Scientist: One leucine on a target helix is ringed by nanobody side chains. The target is a DUF1659 domain-containing protein from Caldicellulosiruptor, with this sequence: MAANPLTGNLLIKLQNGTTSTGKIRVKTLSYDIRPDAQDLDVYQVAQAIASLQTKPLYAIIRQNNFELVY

The starting nanobody is: QVQLVESGGGLVQAGGSLRLSCAASGSDSILFMMGWYRQAPGKQRELVAAILSTGLTLYGDFVKGRFTISRGNAKNTVYLQMNSLSVEDTAVYYCAAVESLAPGVFKGYWGQGTQVTVSS

Predicted complex (target, then binder):
């Protein structure tokens, strides 16, 4: 049984103010990225993209889709 | 400091293609990241494509395989090949670059922008 990579996305979540109850509002930027890219490289890309933004980083998330083969 | 000059914009019919160019000056080293953003009237500026000094590329979700970013032979030069253009691709396209000043420390730069207009 194996998991074959299909697609990958980079999600960059930026702080986008707060709600009236004090919760942080989040803006999400989403980009296609190769599923075989190394995590360190992806993290540095997210930092570089953030340097072009005015809103502070909240989180960096990587999503990969996999086909399960039995 | 890093200065960016874009070229290649213009008017094109829907279904057509354009290639944008951007050259960076003012840096002796290869820039960590170069890429393209766009801003359509009434919309926020959004990333179209980026390429790292390592060759890693990423694209905005809306690109859907229609655009390709690449490095040119000249240092700190990138191209954006845009195919299958539609009216919704009409925007000002900005070159962007990110310089690594130290590990984990980055500084971003913007070009002046070049207009791309896609007519039906």
């Amino acid at each position: 049984m194996a998991a074959n990579p299909l697609t990958g996305n980079l999600l960059i979540k930026l702080q986008n103010g707060t709600t009236s109850t004090g919760k942080i509002r989040v803006k999400t930027l989403s980009y296609d990225i190769r599923p075989d890219a190394q995590d360190l490289d992806v993290y540095q890309v997210a930092q570089a993209i953030a340097s072009l933004q005015t809103k502070p980083l909240y989180a960096i998330i990587r999503q990969n889709n996999f086909e399960l083969v039995y | 400091q890093v200065q960016l000059v874009e070229s290649g914009g213009g008017l094109v019919q829907a279904g057509g293609s354009l290639r944008l160019s951007c050259a960076a000056s003012g840096s002796d080293s290869i820039l960590f990241m170069m890429g393209w953003y766009r801003q359509a009237p009434g919309k926020q500026r959004e990333l179209v494509a980026a390429i790292l000094s390592t060759g890693l590329t990423l694209y905005g979700d809306f690109v859907k395989g229609r655009f390709t970013i690449s490095r040119g032979n000249a240092k700190n030069t990138v191209y954006l090949q845009m195919n299958s253009l539609s009216v919704e691709d009409t925007a000002v396209y900005y070159c962007a670059a990110v310089e690594s000043l130290a590990p984990g420390v980055f500084k971003g730069y913007w070009g002046q922008g070049t207009q791309v207009t896609v007519s039906s």

What surrounds that leucine?

Colleague: Target Leu52 meets binder Tyr37, Ala96, Val98 and Trp110, numbered sequentially along each chain rather than by an antibody scheme. All the structures and binding changes here are computed predictions, not measurements.

Scientist: With the starting design as parent, is the Ala96→Tyr mutant worse at binding?

Colleague: No, it is predicted to be about equivalent. This CDR3 position rests against target Leu52 with either side chain. Elsewhere, contacts are traded: binder Leu47 reaches target Ile49, for example, while binder Met33 leaves it. The parent stays.

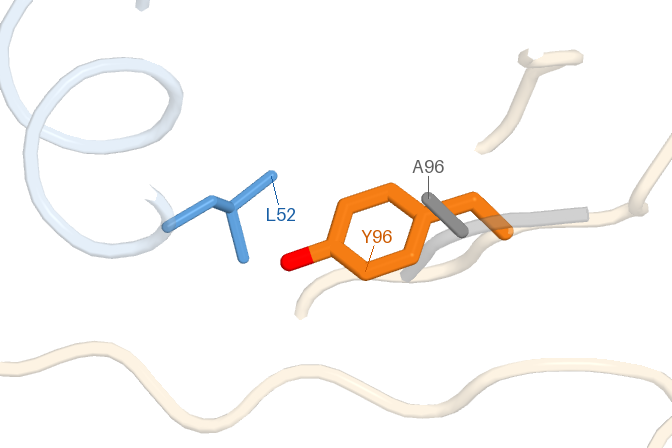
Ala96→Tyr beside target Leu52, with the old side chain gray, the new one orange and the target blue. Dashes in these pictures mark polar contacts in a single prediction; the text follows the consensus of the predictions, so the two can differ.

Scientist: Can the Ala97→Ser mutant out-bind the parent?

Colleague: No, the prediction is a tie, so alanine stays. Both residues only graze target Leu52 from CDR3, which suggests the added hydroxyl has little to work with at the interface.

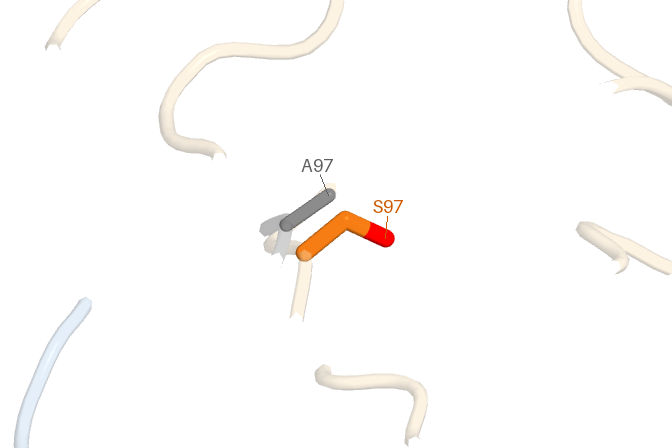
Ala97→Ser, with no target residue near enough to draw.

Scientist: Does Leu58→Ile make the binder stick better?

Colleague: No, modelled binding stays roughly where it was. In CDR2, either isomer lies against target Tyr31, Ile33 and Val45, so this hydrophobic patch seems to accept a change in branching. Binder Asp61 loses its hydrogen bond to target Ser30 with no evident net cost. Leucine remains.

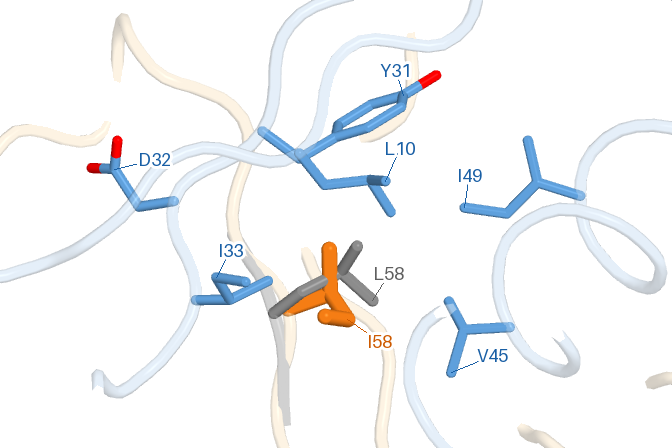
Leu58→Ile among target Tyr31, Ile33, Val45 and their neighbours.

Scientist: What is your verdict on Val98→Ile: a help, a hindrance or neither?

Colleague: A help, as predicted binding goes, and this mutant becomes the parent. Isoleucine keeps valine's CDR3 contacts with target Ala48 and Leu52 while adding a carbon. Binder Phe32, Leu47 and Phe106 gain contacts with target Val45, Ile49 and Ser51, respectively, though binder Met33 leaves target Ala48. Binder Asp61 also no longer sits near the like charge of target Asp32. The benefit may come from these surrounding adjustments.

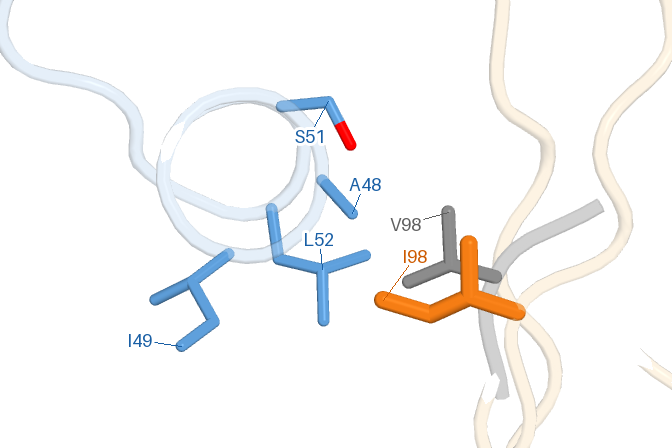
Val98→Ile beside target Ala48, Ile49, Ser51 and Leu52.

Scientist: Is the Phe32→Arg mutant worse at binding than this parent?

Colleague: Yes, it is predicted to be worse, and is dropped. The CDR1 phenylalanine covers target Gln44, Val45 and Ala48, whereas arginine only brushes Gln44. A flexible, charged chain is probably a poor replacement for a ring on this largely nonpolar helix face.

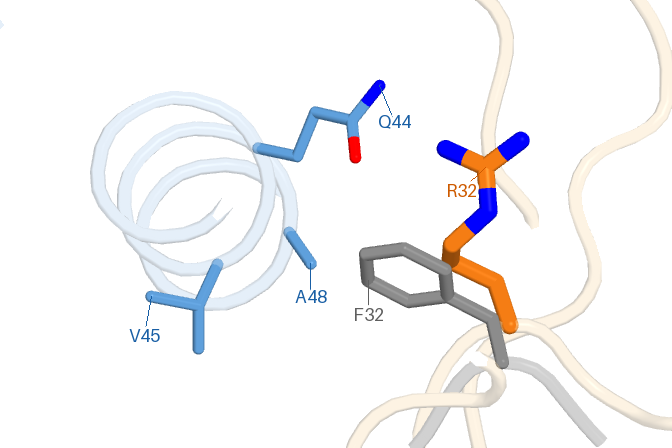
Phe32→Arg beside target Gln44, Val45 and Ala48.

Scientist: Can Thr54→Ser out-bind the parent?

Colleague: No, it ties in the predictions. Either CDR2 residue hardly reaches target Asp41, and no other contact changes. Threonine's methyl group appears dispensable here, but the parent keeps it.

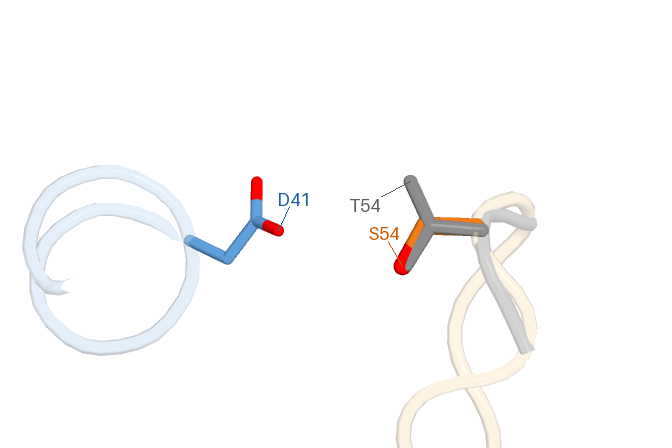
Thr54→Ser near target Asp41.

Scientist: Does Tyr59→Ser give a tighter hold on the target?

Colleague: No, computed binding is about the same, and tyrosine stays. This CDR2 residue makes a backbone-to-backbone hydrogen bond with target Asp32. Serine offers the same backbone and keeps the bond, which probably explains why the ring is not missed.

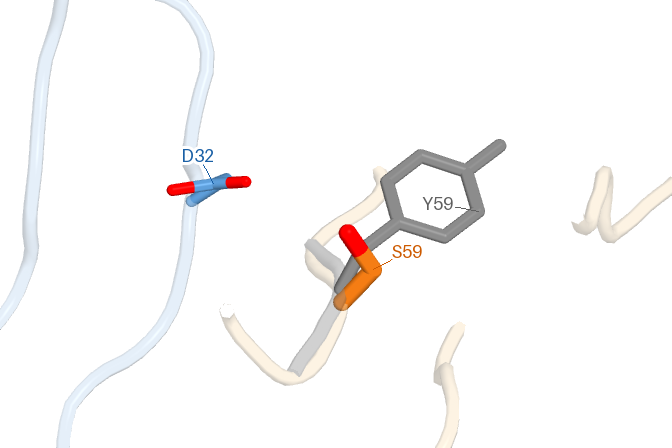
Tyr59→Ser next to target Asp32.

Scientist: Is Thr54→Lys a help, a hindrance or neither?

Colleague: Neither, really, by prediction, so the parent stands. Lysine turns a marginal contact with target Asp41 into a salt bridge. The cost of stripping water from the charges and restraining a long side chain may cancel the attraction.

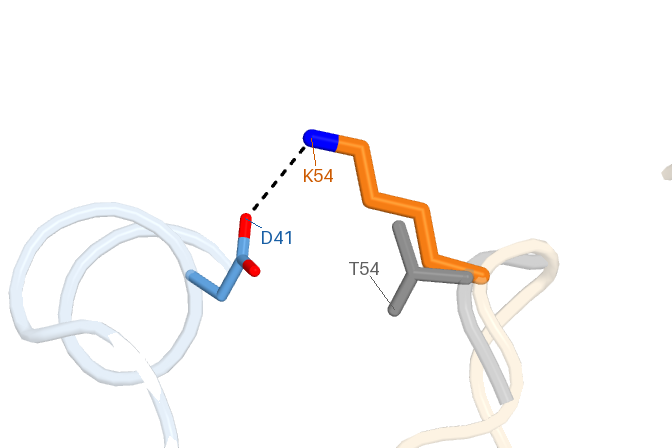
Thr54→Lys near target Asp41.

Scientist: Is the Leu58→Lys mutant worse at binding than the parent?

Colleague: Yes, it is predicted to be far worse, and is set aside. Leucine sits against target Tyr31, Ile33 and Val45, but the mutant cannot be placed reliably on the target, so its contacts are unknown. Since isoleucine is tolerated, the likely trouble is burying a charge in a hydrophobic patch.

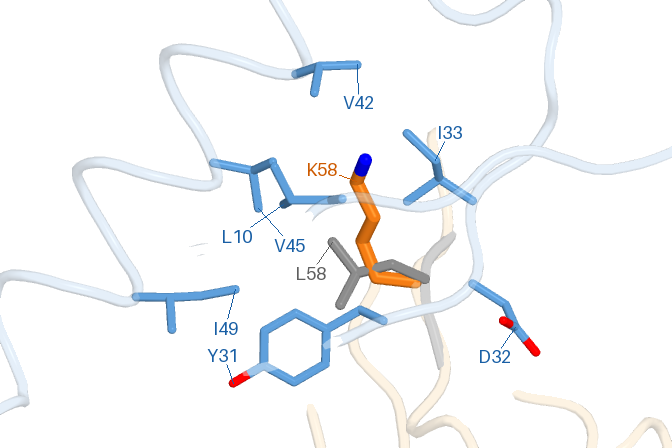
Leu58→Lys laid onto the parent's pose, among target Tyr31, Ile33, Val45 and their neighbours.

Scientist: Can the mutant with Leu52→Phe, in the binder's CDR2, out-bind the parent?

Colleague: Yes, it is predicted to, and it becomes the parent. The binder's leucine touches only target Val45, while phenylalanine spans Val45 and Ile49. Binder Thr54 and Leu56 also settle against target Asp41 and Val42, respectively. Meanwhile binder Phe32 gives up target Val45, and binder Met33 and Leu47 give up target Ile49. One broad ring seems to cover this hydrophobic stretch better than several separate contacts do.

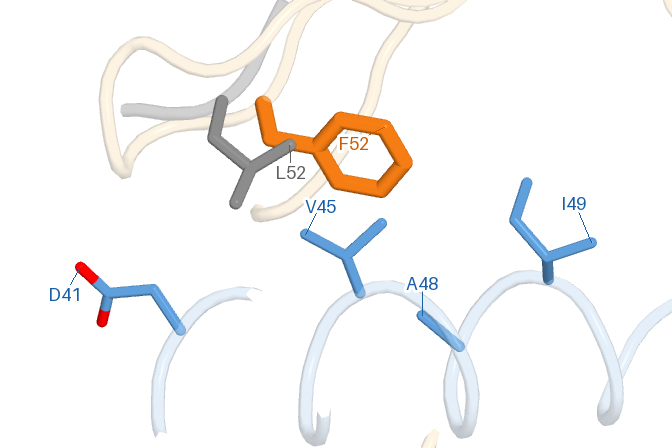
Binder Leu52→Phe beside target Asp41, Val45, Ala48 and Ile49.

Scientist: On this parent, does Phe32→Arg make the binder stick better?

Colleague: No, it makes predicted binding far worse. The ring's contacts with target Gln44 and Ala48 shrink to a faint touch on Ala48, and a new hydrogen bond from binder Thr54 to target Asp41 does not compensate. Lost nonpolar packing plausibly explains the result in both backgrounds, and phenylalanine stays.

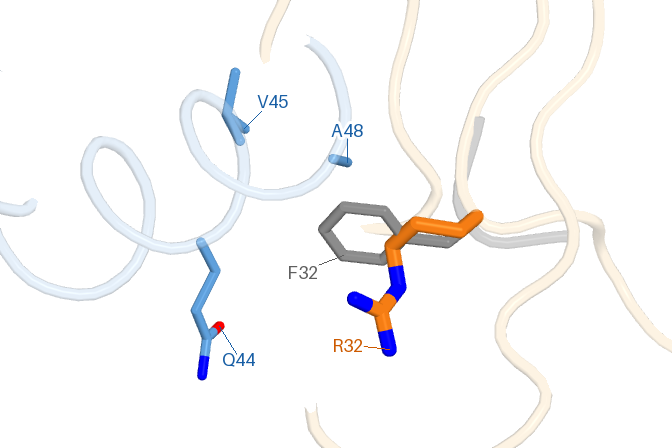
Phe32→Arg with target Gln44, Val45 and Ala48.

Scientist: And your verdict on Ile98→Val: help, hindrance or neither?

Colleague: A help in the predictions, so the parent now has valine again, alongside Phe52. Both side chains contact target Ala48 and Leu52, but with valine, binder Met33 and Ala96 also close in on that leucine. The preference at position 98 thus depends on binder position 52: isoleucine with leucine there, valine with phenylalanine. Perhaps the two positions share limited room along the helix.

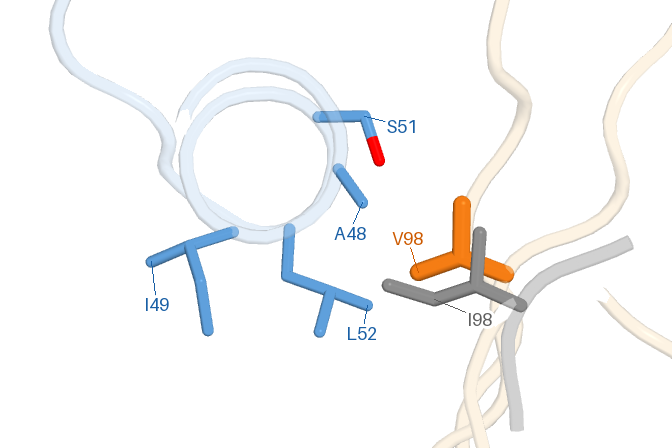
Ile98→Val beside target Ala48, Ile49, Ser51 and Leu52.

Scientist: Does the Gly108→Tyr mutant bind worse than that parent?

Colleague: Yes, modelled binding is far worse, so glycine stays. This CDR3 glycine just skims target Ser51 and Leu52. Tyrosine presses on that leucine and hydrogen-bonds to the backbone of target Ala48, and some contacts appear elsewhere. However, binder Phe32, Met33 and Phe52 lose target Ala48, Leu52 and Ile49, respectively. The added bulk may lever the helix away from its other partners.

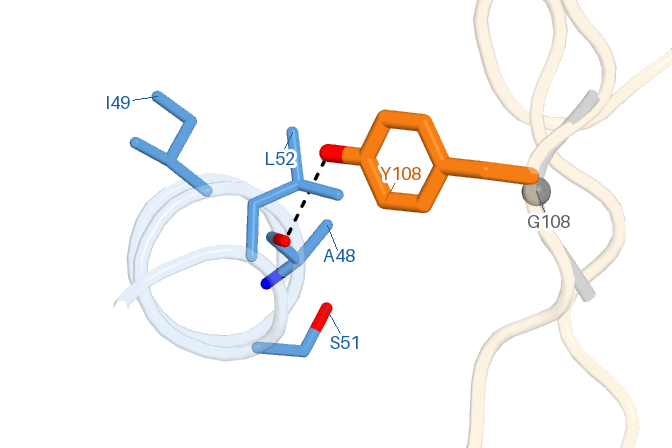
Gly108→Tyr, with the parent laid onto the new pose, near target Ala48, Ile49, Ser51 and Leu52.

Scientist: Can the Ala97→Val mutant out-bind the parent?

Colleague: No, it is a computed tie, and is not carried forward. Like alanine and serine, valine scarcely meets target Leu52. A few contacts shift elsewhere, but this side chain appears peripheral to the interface.

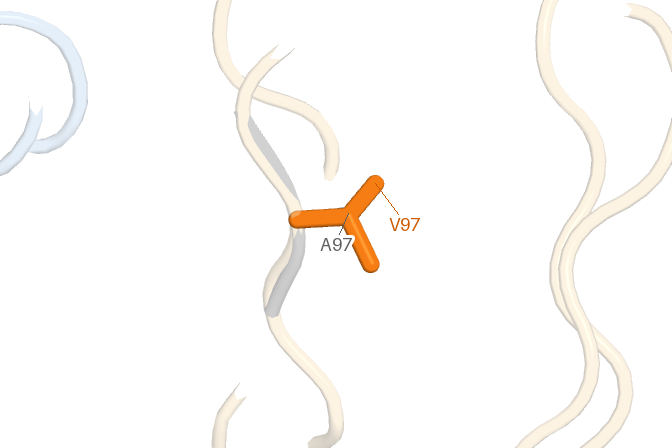
Ala97→Val, with no target residue close enough to show.

Scientist: Does Ala96→Phe improve the binder's grip?

Colleague: No, expected binding is far worse, and alanine stays. Phenylalanine still contacts target Leu52, but binder Met33 and Tyr37 lose that leucine, and binder Phe52 loses target Ile49. A new hydrogen bond from binder Tyr37 to target Gln53 does not rescue it. Size alone cannot be the reason, because tyrosine is tolerated here in the starting design. The packing that comes with Phe52 may leave less room, though ring and background both differ between these mutants.

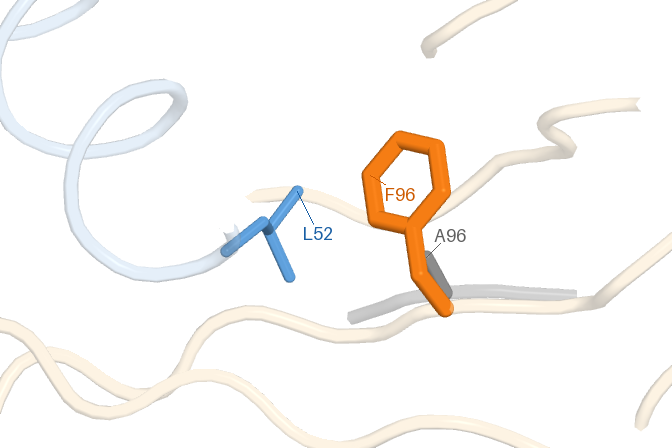
Ala96→Phe beside target Leu52.

Scientist: Is binder Phe52→Ser a help, a hindrance or neither?

Colleague: A large hindrance to predicted binding, so phenylalanine stays. The ring bridges target Val45 and Ile49, whereas serine hardly reaches Val45. Binder Met33 and Ala96 also come away from target Leu52. The order of phenylalanine over leucine, and far over serine, suggests that this spot rewards a large hydrophobic surface.

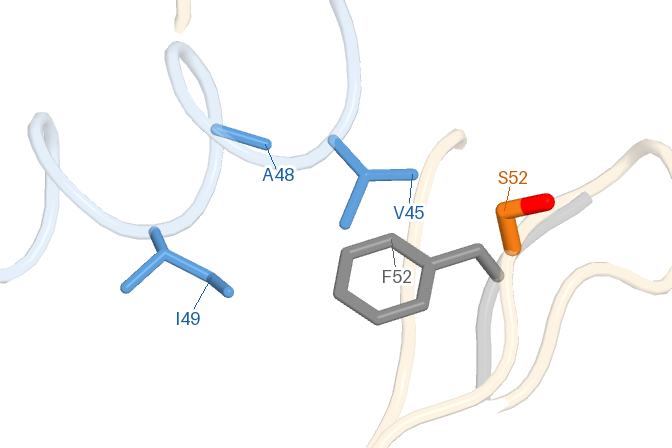
Binder Phe52→Ser beside target Val45, Ala48 and Ile49.

Scientist: Which design ranks highest overall?

Colleague: The current parent: QVQLVESGGGLVQAGGSLRLSCAASGSDSILFMMGWYRQAPGKQRELVAAIFSTGLTLYGDFVKGRFTISRGNAKNTVYLQMNSLSVEDTAVYYCAAVESLAPGVFKGYWGQGTQVTVSS

Its only net substitution is binder Leu52→Phe, since position 98 returns to valine. It is predicted to bind far better than the starting design, and its interface is modelled with confidence.

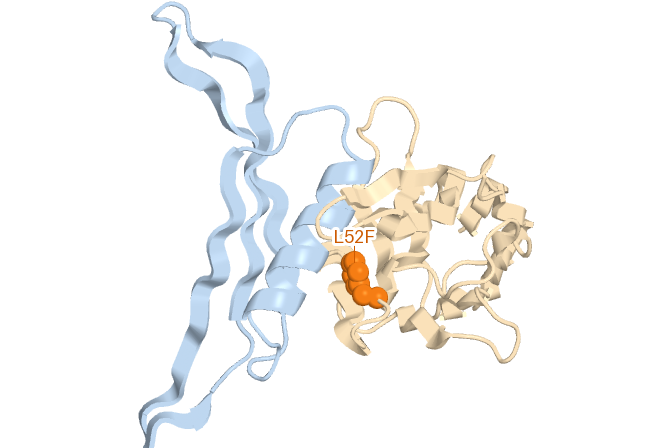
The final complex, target pale blue and binder pale orange, with the side chain from Leu52→Phe as orange spheres.

Scientist: So what does this target want from a binder?

Colleague: The predictions favor close hydrophobic cover along its helix. That means an aromatic ring at binder position 52 over target Val45 and Ile49, and another at binder position 32 over target Gln44 and Ala48. Binder position 58 suits leucine or isoleucine against target Tyr31 and Val45. Around target Leu52, with binder Phe52 in place, the preferred binder residues are compact: Ala96, Val98 and Gly108. Binder Met33, Tyr37 and Trp110 complete that enclosure, though no substitution tests them.

The changes at binder positions 54, 59 and 97 make little predicted difference, even with an added salt bridge. The predictions argue against a positive charge at binder position 32 or 58, a small polar residue at 52, and aromatic bulk at 96 or 108 alongside Phe52. They favor preserving the nonpolar packing over trading it for a new hydrogen bond.